Designing a nanobody against nitrogen regulatory protein P-II

The target is nitrogen regulatory protein P-II from Leptonema illini: MKKIEAYIRPFKLEELKKELLALGVSELRFFPVQEWSEVHVQEFYRGTVFEVDFVTRTVLMLLVEDEAVERVIRVIQNLCSTGSRQESGEGDGRVLVIPVEREVRL

The binder starts as this nanobody, numbered sequentially rather than by antibody convention: EVQLVESGGGLVQAGGSLGLSCSASGLDVDMGLMGWYRQAPGKQREFVARINIIGKKEYADTVKGRFTISRDNAKNTVYLQMNSLKPEDTAVYYCSSRQSATALYWGQGTLVTVSS

A model of the two together, with the target as the first chain:
Amino acid sequence: MKKIEAYIRPFKLEELKKELLALGVSELRFFPVQEWSEVHVQEFYRGTVFEVDFVTRTVLMLLVEDEAVERVIRVIQNLCSTGSRQESGEGDGRVLVIPVEREVRL
Amino acid sequence: EVQLVESGGGLVQAGGSLGLSCSASGLDVDMGLMGWYRQAPGKQREFVARINIIGKKEYADTVKGRFTISRDNAKNTVYLQMNSLKPEDTAVYYCSSRQSATALYWGQGTLVTVSS
């Protein structure tokens, strides 16, 4: 069993959630994170450029059997990847695949 | 072009077994929510079994313990093994595939008749 942690751009959450639910994946968890970096990114707001030292991501979490990992990653990549990395930032995010040694239901 | 083609239907005596197949073309069975539904004469189509992209299986209460859904990715085929068949299982059985929130496909159906 593996845990998938997908660090995605926050605006992608609703589409990814919708597609995973349509494919029968119903136990989804998510939370916002802010990723601090020494590399400052430029943001535009109402015609003004300013620099920030964090990037906001949404983490989507789910548990999958080993055989399903690559299929789920393909769904996430298809919806959340633009195929390029932003020059001044973290790009589209990342996916971690984490082994789960043991799950105990309460 | 997406096609789902069911096969394996036929006449079987109560208590018998029958295996259905759904061959897919134009899609990957392991990248979708694959399912079996059935429709008896004069009734609405009802859920029988489904298998999702993470391999989780669900069954209607009326078939639990008797029916098993599975898939063979190499053959791009989904199966429904039906054991301990009852006359109430008589229906046209349809294969379904949901490939996205907006993409849902159906097969033509295969008739299963269970005689007492």

Nothing here is measured; every structure and outcome is a computed prediction.

Should p.Asp28Leu/p.Ile54Leu/p.Leu104Glu be considered a downgrade from the starting binder? Its Ile54, in CDR2, rests on target Val64 and Ala68, its Asp28 grazes target Arg74, and its Leu104 makes no lasting contact.

Prediction: No, an upgrade, and this mutant becomes the incumbent, the design to build on and beat. Leu54 lies against target Val25 and Val64, while Leu28 and Glu104 stay free. Binder Ile53 trades packing on target Val25 for Arg71 and gains a backbone hydrogen bond to target Leu23. Leucine may fit this hydrophobic patch better, though its effect is not isolated.

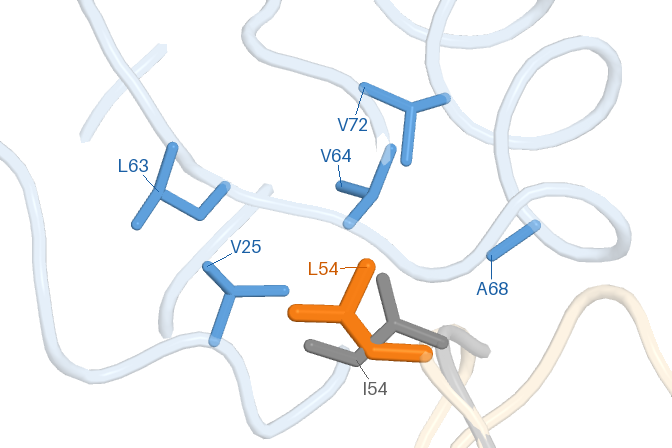
Substitution p.Ile54Leu near target Val25, Val64 and Ala68, with the old side chain gray, the new orange and target residues blue. Only one of the repeated predictions is pictured each time, with dashes for its possible hydrogen bonds; the text counts only contacts that most of the models share.

Does p.Asp30Glu/p.Lys57Leu/p.Glu104Leu make a weaker binder? Only Asp30, in CDR1, has a steady partner, holding target Arg71 by packing, a salt bridge and a backbone hydrogen bond.

Prediction: Not weaker; stronger, in fact, and it becomes the incumbent. Glu30 keeps just the packing, and neither leucine engages the target, so the contacts leave the gain unexplained.

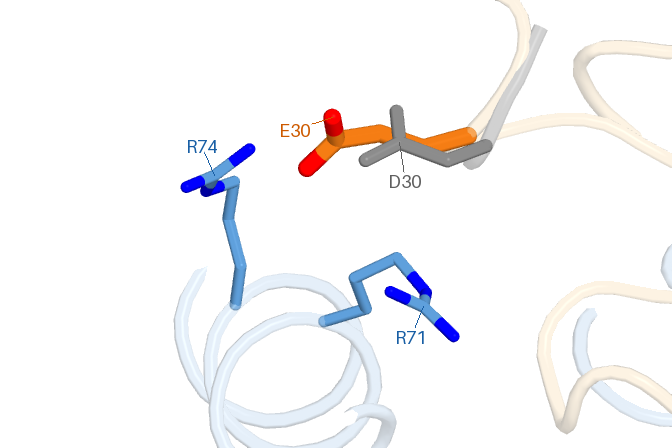
Substitution p.Asp30Glu beside target Arg71 and Arg74.

Does p.Glu30Tyr/p.Ile53Tyr enhance binding? Glu30 leans on target Arg71, while binder Ile53 packs and forms backbone hydrogen bonds with target Leu23 and Arg71.

Prediction: No, it greatly reduces binding. No reliable bound arrangement emerges; perhaps the closely held position 53 has no room for a ring.

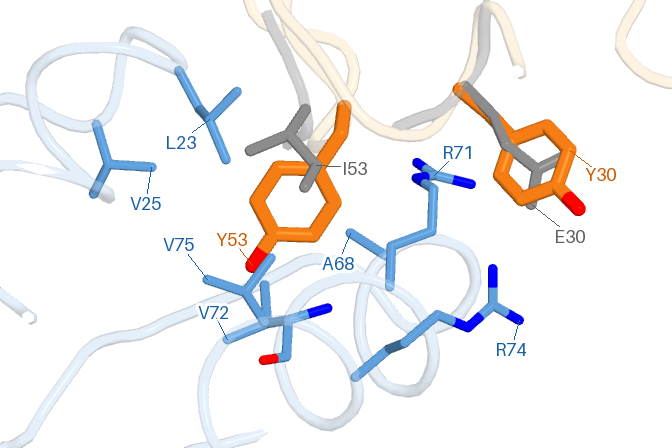
Mutant p.Glu30Tyr/p.Ile53Tyr overlaid on the incumbent's pose, near target Leu23, Arg71 and Arg74.

Is p.Glu30Gln/p.Gly32Ala/p.Gly55Ser a downgrade? Glu30 rests on target Arg71, and the binder's Gly32 and Gly55 merely brush target Leu23 and Arg71, respectively.

Prediction: No, essentially a lateral move, and the incumbent stays. Gln30 adds a backbone hydrogen bond to target Arg71, and binder Ser55 hydrogen-bonds to target Glu67 and Arg71; the alanine remains marginal. Such bonds may only repay the cost of displacing water.

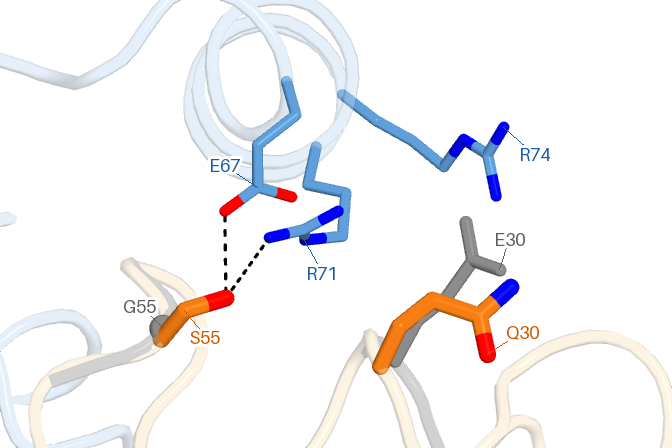
Substitutions p.Glu30Gln/p.Gly55Ser with target Glu67, Arg71 and Arg74.

Might you tell me whether p.Glu30Asp/p.Leu54Ile/p.Lys56Arg weakens the binder? Its Glu30 contacts target Arg71, its Leu54 covers target Val25 and Val64, and its Lys56 has no regular partner.

Prediction: Yes, a far weaker binder, although Asp30 and Arg56 form salt bridges with target Arg71 and Glu27, respectively. Binder Ile54 leaves the valines for target Ala68, and neighbouring Ile53 loses its backbone bond to target Leu23. This largely reverses the earlier rearrangement, suggesting that shape at 54 matters more than these charge pairs.

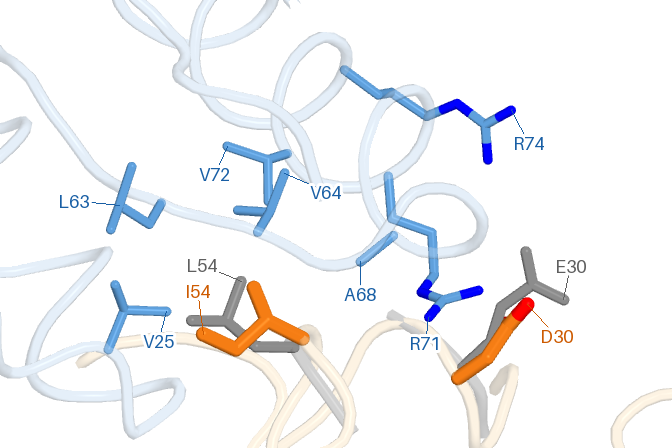
Substitutions p.Glu30Asp/p.Leu54Ile with target Val25, Val64, Ala68 and Arg71.

Does p.Ile53Trp/p.Lys56Trp/p.Ala101Tyr improve binding? The binder's Ile53 holds target Leu23 and Arg71, its Lys56 is free, and its Ala101, in CDR3, touches target Lys18 and bonds through its backbone to target Glu19.

Prediction: No, binding falls sharply, and the mutant cannot be placed with confidence. Large rings at 53 or 101 plausibly crowd the interface.

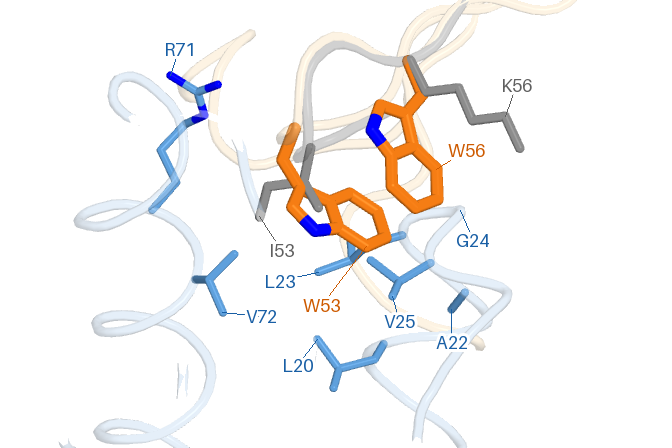
Substitutions p.Ile53Trp/p.Lys56Trp overlaid on the incumbent's pose, near target Leu23, Val25 and Arg71.

Would you call p.Met34Glu/p.Gly55Asp a downgrade? Met34 has no stable target contact, and Gly55 only skims target Arg71.

Prediction: No, an upgrade, and the new incumbent. Asp55 forms a salt bridge with target Arg71, while binder Glu34 stays unengaged. A carboxylate beside that positive side chain is the likelier cause, but an indirect contribution from position 34 remains possible.

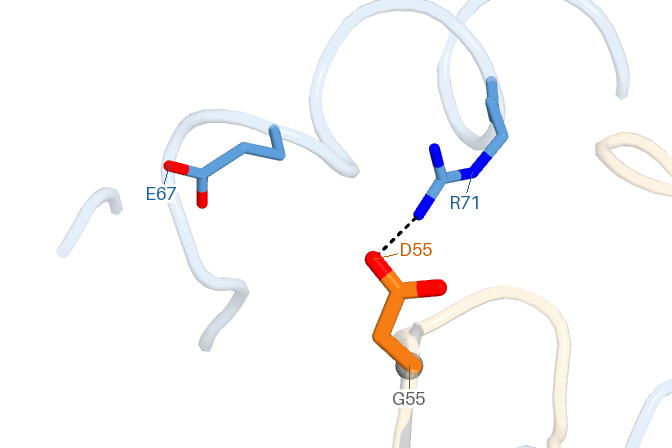
Substitution p.Gly55Asp beside target Glu67 and Arg71.

Is the binder weaker with p.Leu33Val/p.Leu54Phe/p.Arg98Met? Its Leu33 sits on target Leu23, its Leu54 on target Val25 and Val64, and its Arg98 on target Ala22.

Prediction: Yes, weaker. Val33 and Met98 keep those partners, and Phe54 extends its reach to target Gly24, Ala68 and Val72, but binder Ile53 stops packing against target Arg71. The ring may displace its neighbour: touching more need not mean fitting better.

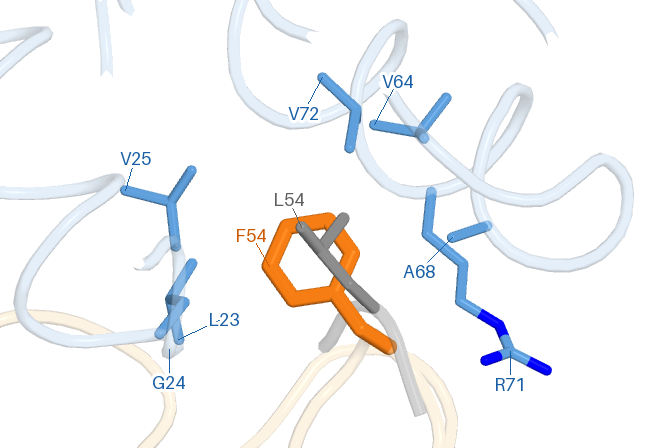
Substitution p.Leu54Phe among target Val25, Val64, Ala68 and Val72.

Does p.Met31Val/p.Asn52Gln enhance binding? Met31 lies along target Arg71 and Arg74, and binder Asn52 nestles against target Gly24, hydrogen-bonding to its backbone.

Prediction: No, it reduces binding severely, leaving no convincing complex. Glutamine may be too long for that bond, or valine too short to span the arginines.

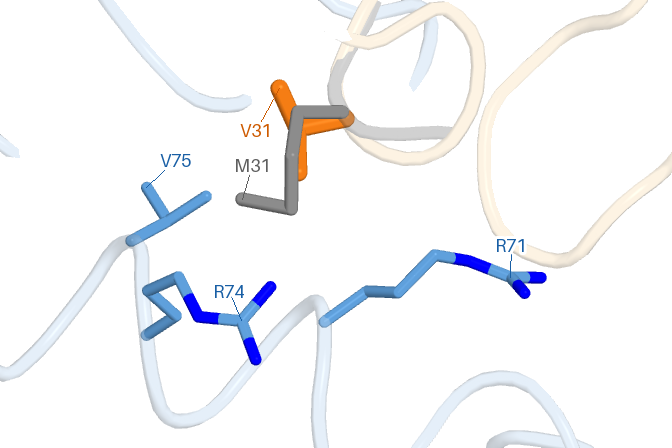
Substitution p.Met31Val overlaid on the incumbent's pose, near target Arg71, Arg74 and Val75.

Should we count p.Asn52Val/p.Asp55Gln/p.Arg98Lys as a downgrade? In order, the old residues hydrogen-bond to target Gly24, pair with target Arg71 and rest on target Ala22.

Prediction: Yes, a large downgrade, with no dependable pose. Valine's side chain cannot hydrogen-bond and glutamine has no charge, so lost polar anchoring is a reasonable guess.

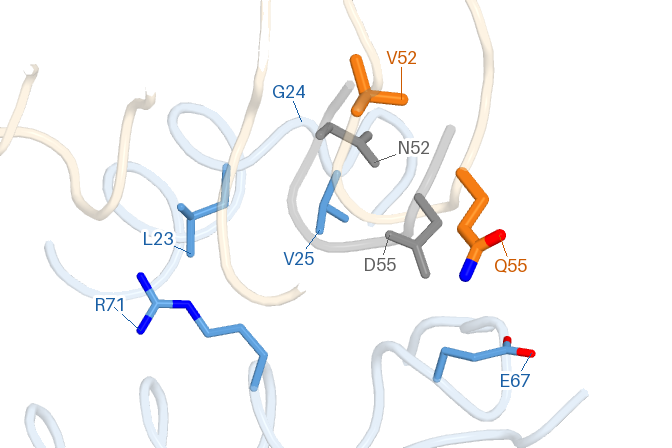
Substitutions p.Asn52Val/p.Asp55Gln with target Gly24 and Arg71.

I wonder, does p.Leu54Tyr/p.Asp55Tyr weaken the binder? Its Leu54 meets target Val25 and Val64, and its Asp55 pairs with target Arg71.

Prediction: Yes, much weaker, and its placement is uncertain. Adjacent tyrosines remove the negative charge and probably add more bulk than this patch accepts.

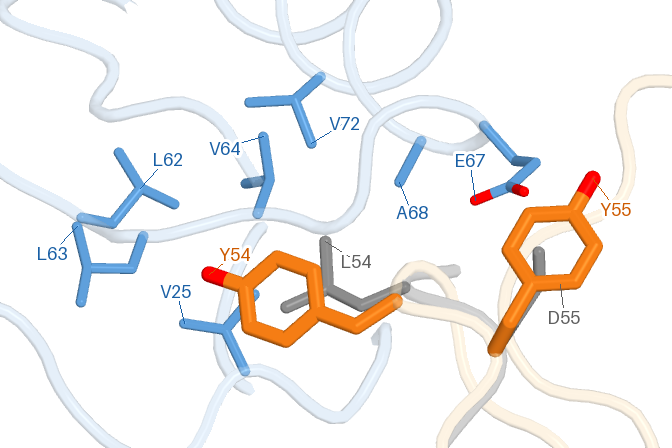
Mutant p.Leu54Tyr/p.Asp55Tyr near target Val25, Val64 and Glu67.

Does p.Met31Tyr/p.Asn52Gln strengthen binding? Recall that binder Met31 spans target Arg71 and Arg74, while binder Asn52 bonds to the backbone of target Gly24.

Prediction: No, binding drops steeply. Tyr31 retains the arginine contacts, and Gln52 still touches target Gly24 but without the hydrogen bond. Both mutants carrying Gln52 fare badly, which points to that bond, although both also alter position 31.

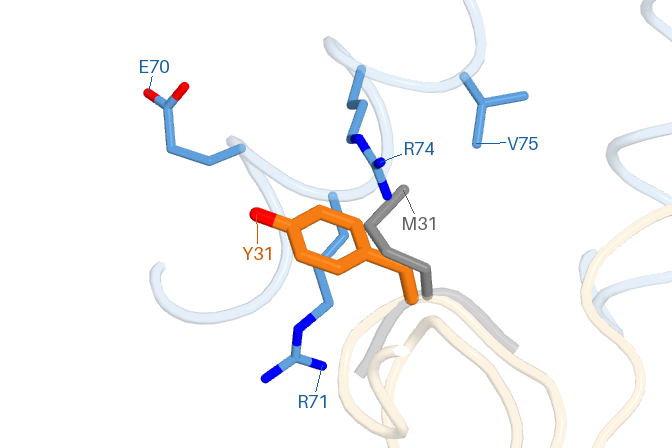
Substitution p.Met31Tyr beside target Arg71 and Arg74.

Is p.Asn52Arg/p.Asp55Ser/p.Ser100Arg a step down? Asn52 and Asp55 hold target Gly24 and Arg71, respectively, and binder Ser100 lightly touches target Glu19, Ala22 and Leu23.

Prediction: Yes, a long step down, with no trustworthy bound structure. Serine at 55 is tolerated in an earlier mutant, so suspicion falls on the bulky new arginines, alongside the loss of the salt bridge.

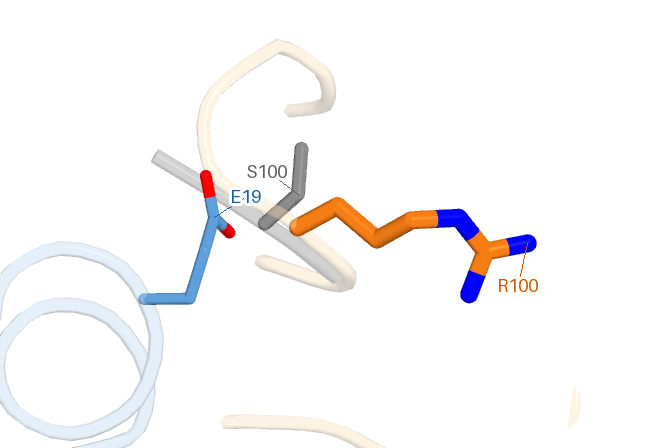
Substitution p.Ser100Arg overlaid on the incumbent's pose, near target Glu19.

Would p.Asn52Met/p.Leu54Tyr give a weaker binder? The asparagine bonds to target Gly24, and the leucine sits against target Val25 and Val64.

Prediction: Yes, far weaker. There is no settled pose to inspect, but the result fits a need for a short polar group at 52 and moderate bulk at 54.

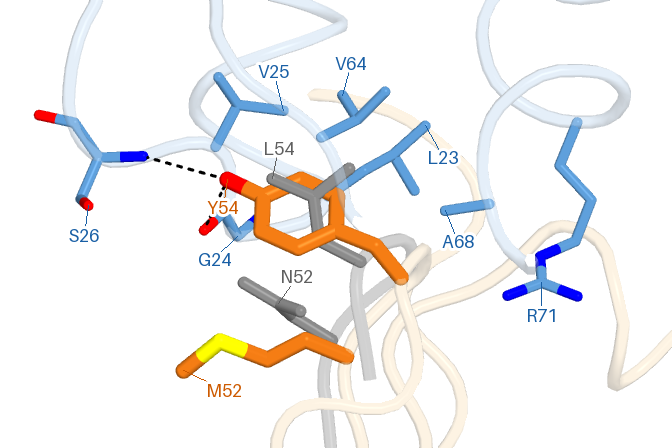
Mutant p.Asn52Met/p.Leu54Tyr with target Gly24, Val25 and Val64.

Does p.Leu33Ser/p.Leu54Ala enhance binding? The first leucine covers target Leu23, the second target Val25 and Val64.

Prediction: No, it greatly reduces binding. Ser33 still meets target Leu23, but binder Ala54 reaches only target Val64, and binder Asp55 comes close to the like-charged target Glu67. Poorer hydrophobic burial and repulsion could both contribute.

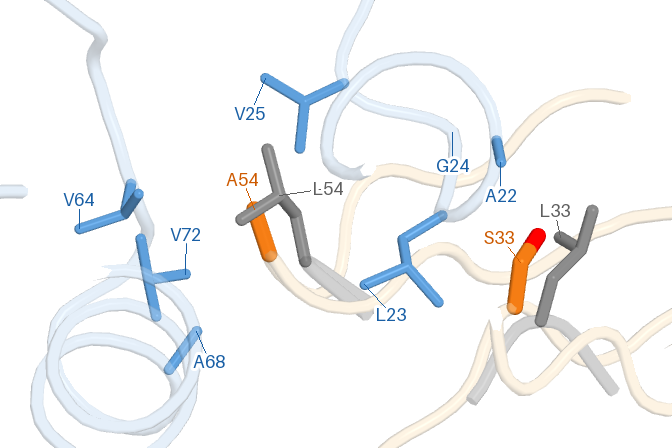
Mutant p.Leu33Ser/p.Leu54Ala with target Leu23, Val25 and Val64.

Should p.Glu30Tyr/p.Asp55Lys/p.Ala101Leu be considered a downgrade? The incumbent's Glu30 rests on target Arg71 and now forms a salt bridge with target Arg74, its Asp55 pairs with target Arg71, and its Ala101 meets target Lys18 and Glu19.

Prediction: Yes, a major downgrade. Tyr30 disengages, Lys55 pairs with target Glu67 instead, and binder Leu101 shifts its packing to target Glu19 and Ala22. Binder Ile53 also loses its backbone bond to target Arg71. The new contacts apparently cannot replace the hold on the arginines.

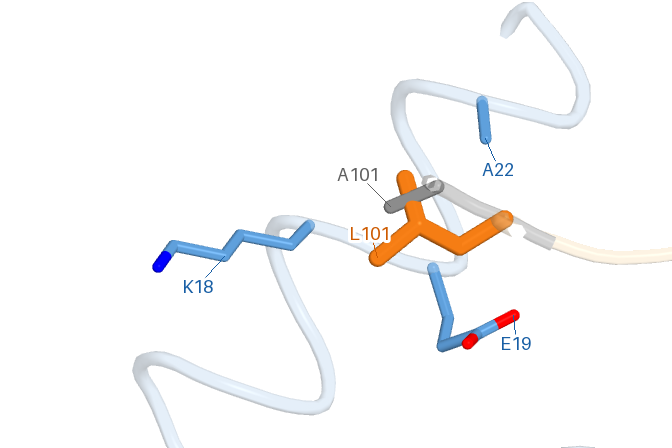
Substitution p.Ala101Leu near target Lys18, Glu19 and Ala22.

The best design, predicted to bind far better than the start, carries p.Asp28Leu/p.Asp30Glu/p.Met34Glu/p.Ile54Leu/p.Gly55Asp/p.Lys57Leu: EVQLVESGGGLVQAGGSLGLSCSASGLLVEMGLEGWYRQAPGKQREFVARINILDKLEYADTVKGRFTISRDNAKNTVYLQMNSLKPEDTAVYYCSSRQSATALYWGQGTLVTVSS

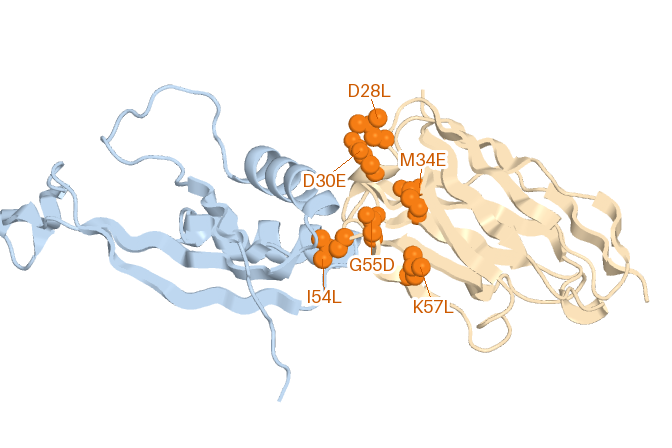
The final complex, with the target pale blue, the binder pale orange and side chains that differ from the start as orange spheres.

What, then, does this target want? The predictions favor a closely fitted CDR2: the binder's Asn52 bonding to the backbone of target Gly24, its Ile53 against target Leu23 and Arg71, a medium-sized aliphatic leucine at 54 on target Val25 and Val64, and an acidic residue at 55 facing target Arg71. Around that core, the confidently modelled interface has binder Glu30 and Met31 on target Arg71 and Arg74, binder Leu33 on target Leu23, and binder Arg98 and Ala101 along the target helix bearing Lys18, Glu19 and Ala22.

The predictions disfavor replacing Asn52, putting rings at 53 or 54, using alanine or isoleucine at 54, and giving up the acidic partners of the target's arginines. Because every mutant combines substitutions, these preferences remain inferences, but together they favor preserving a snug fit over simply adding contacts.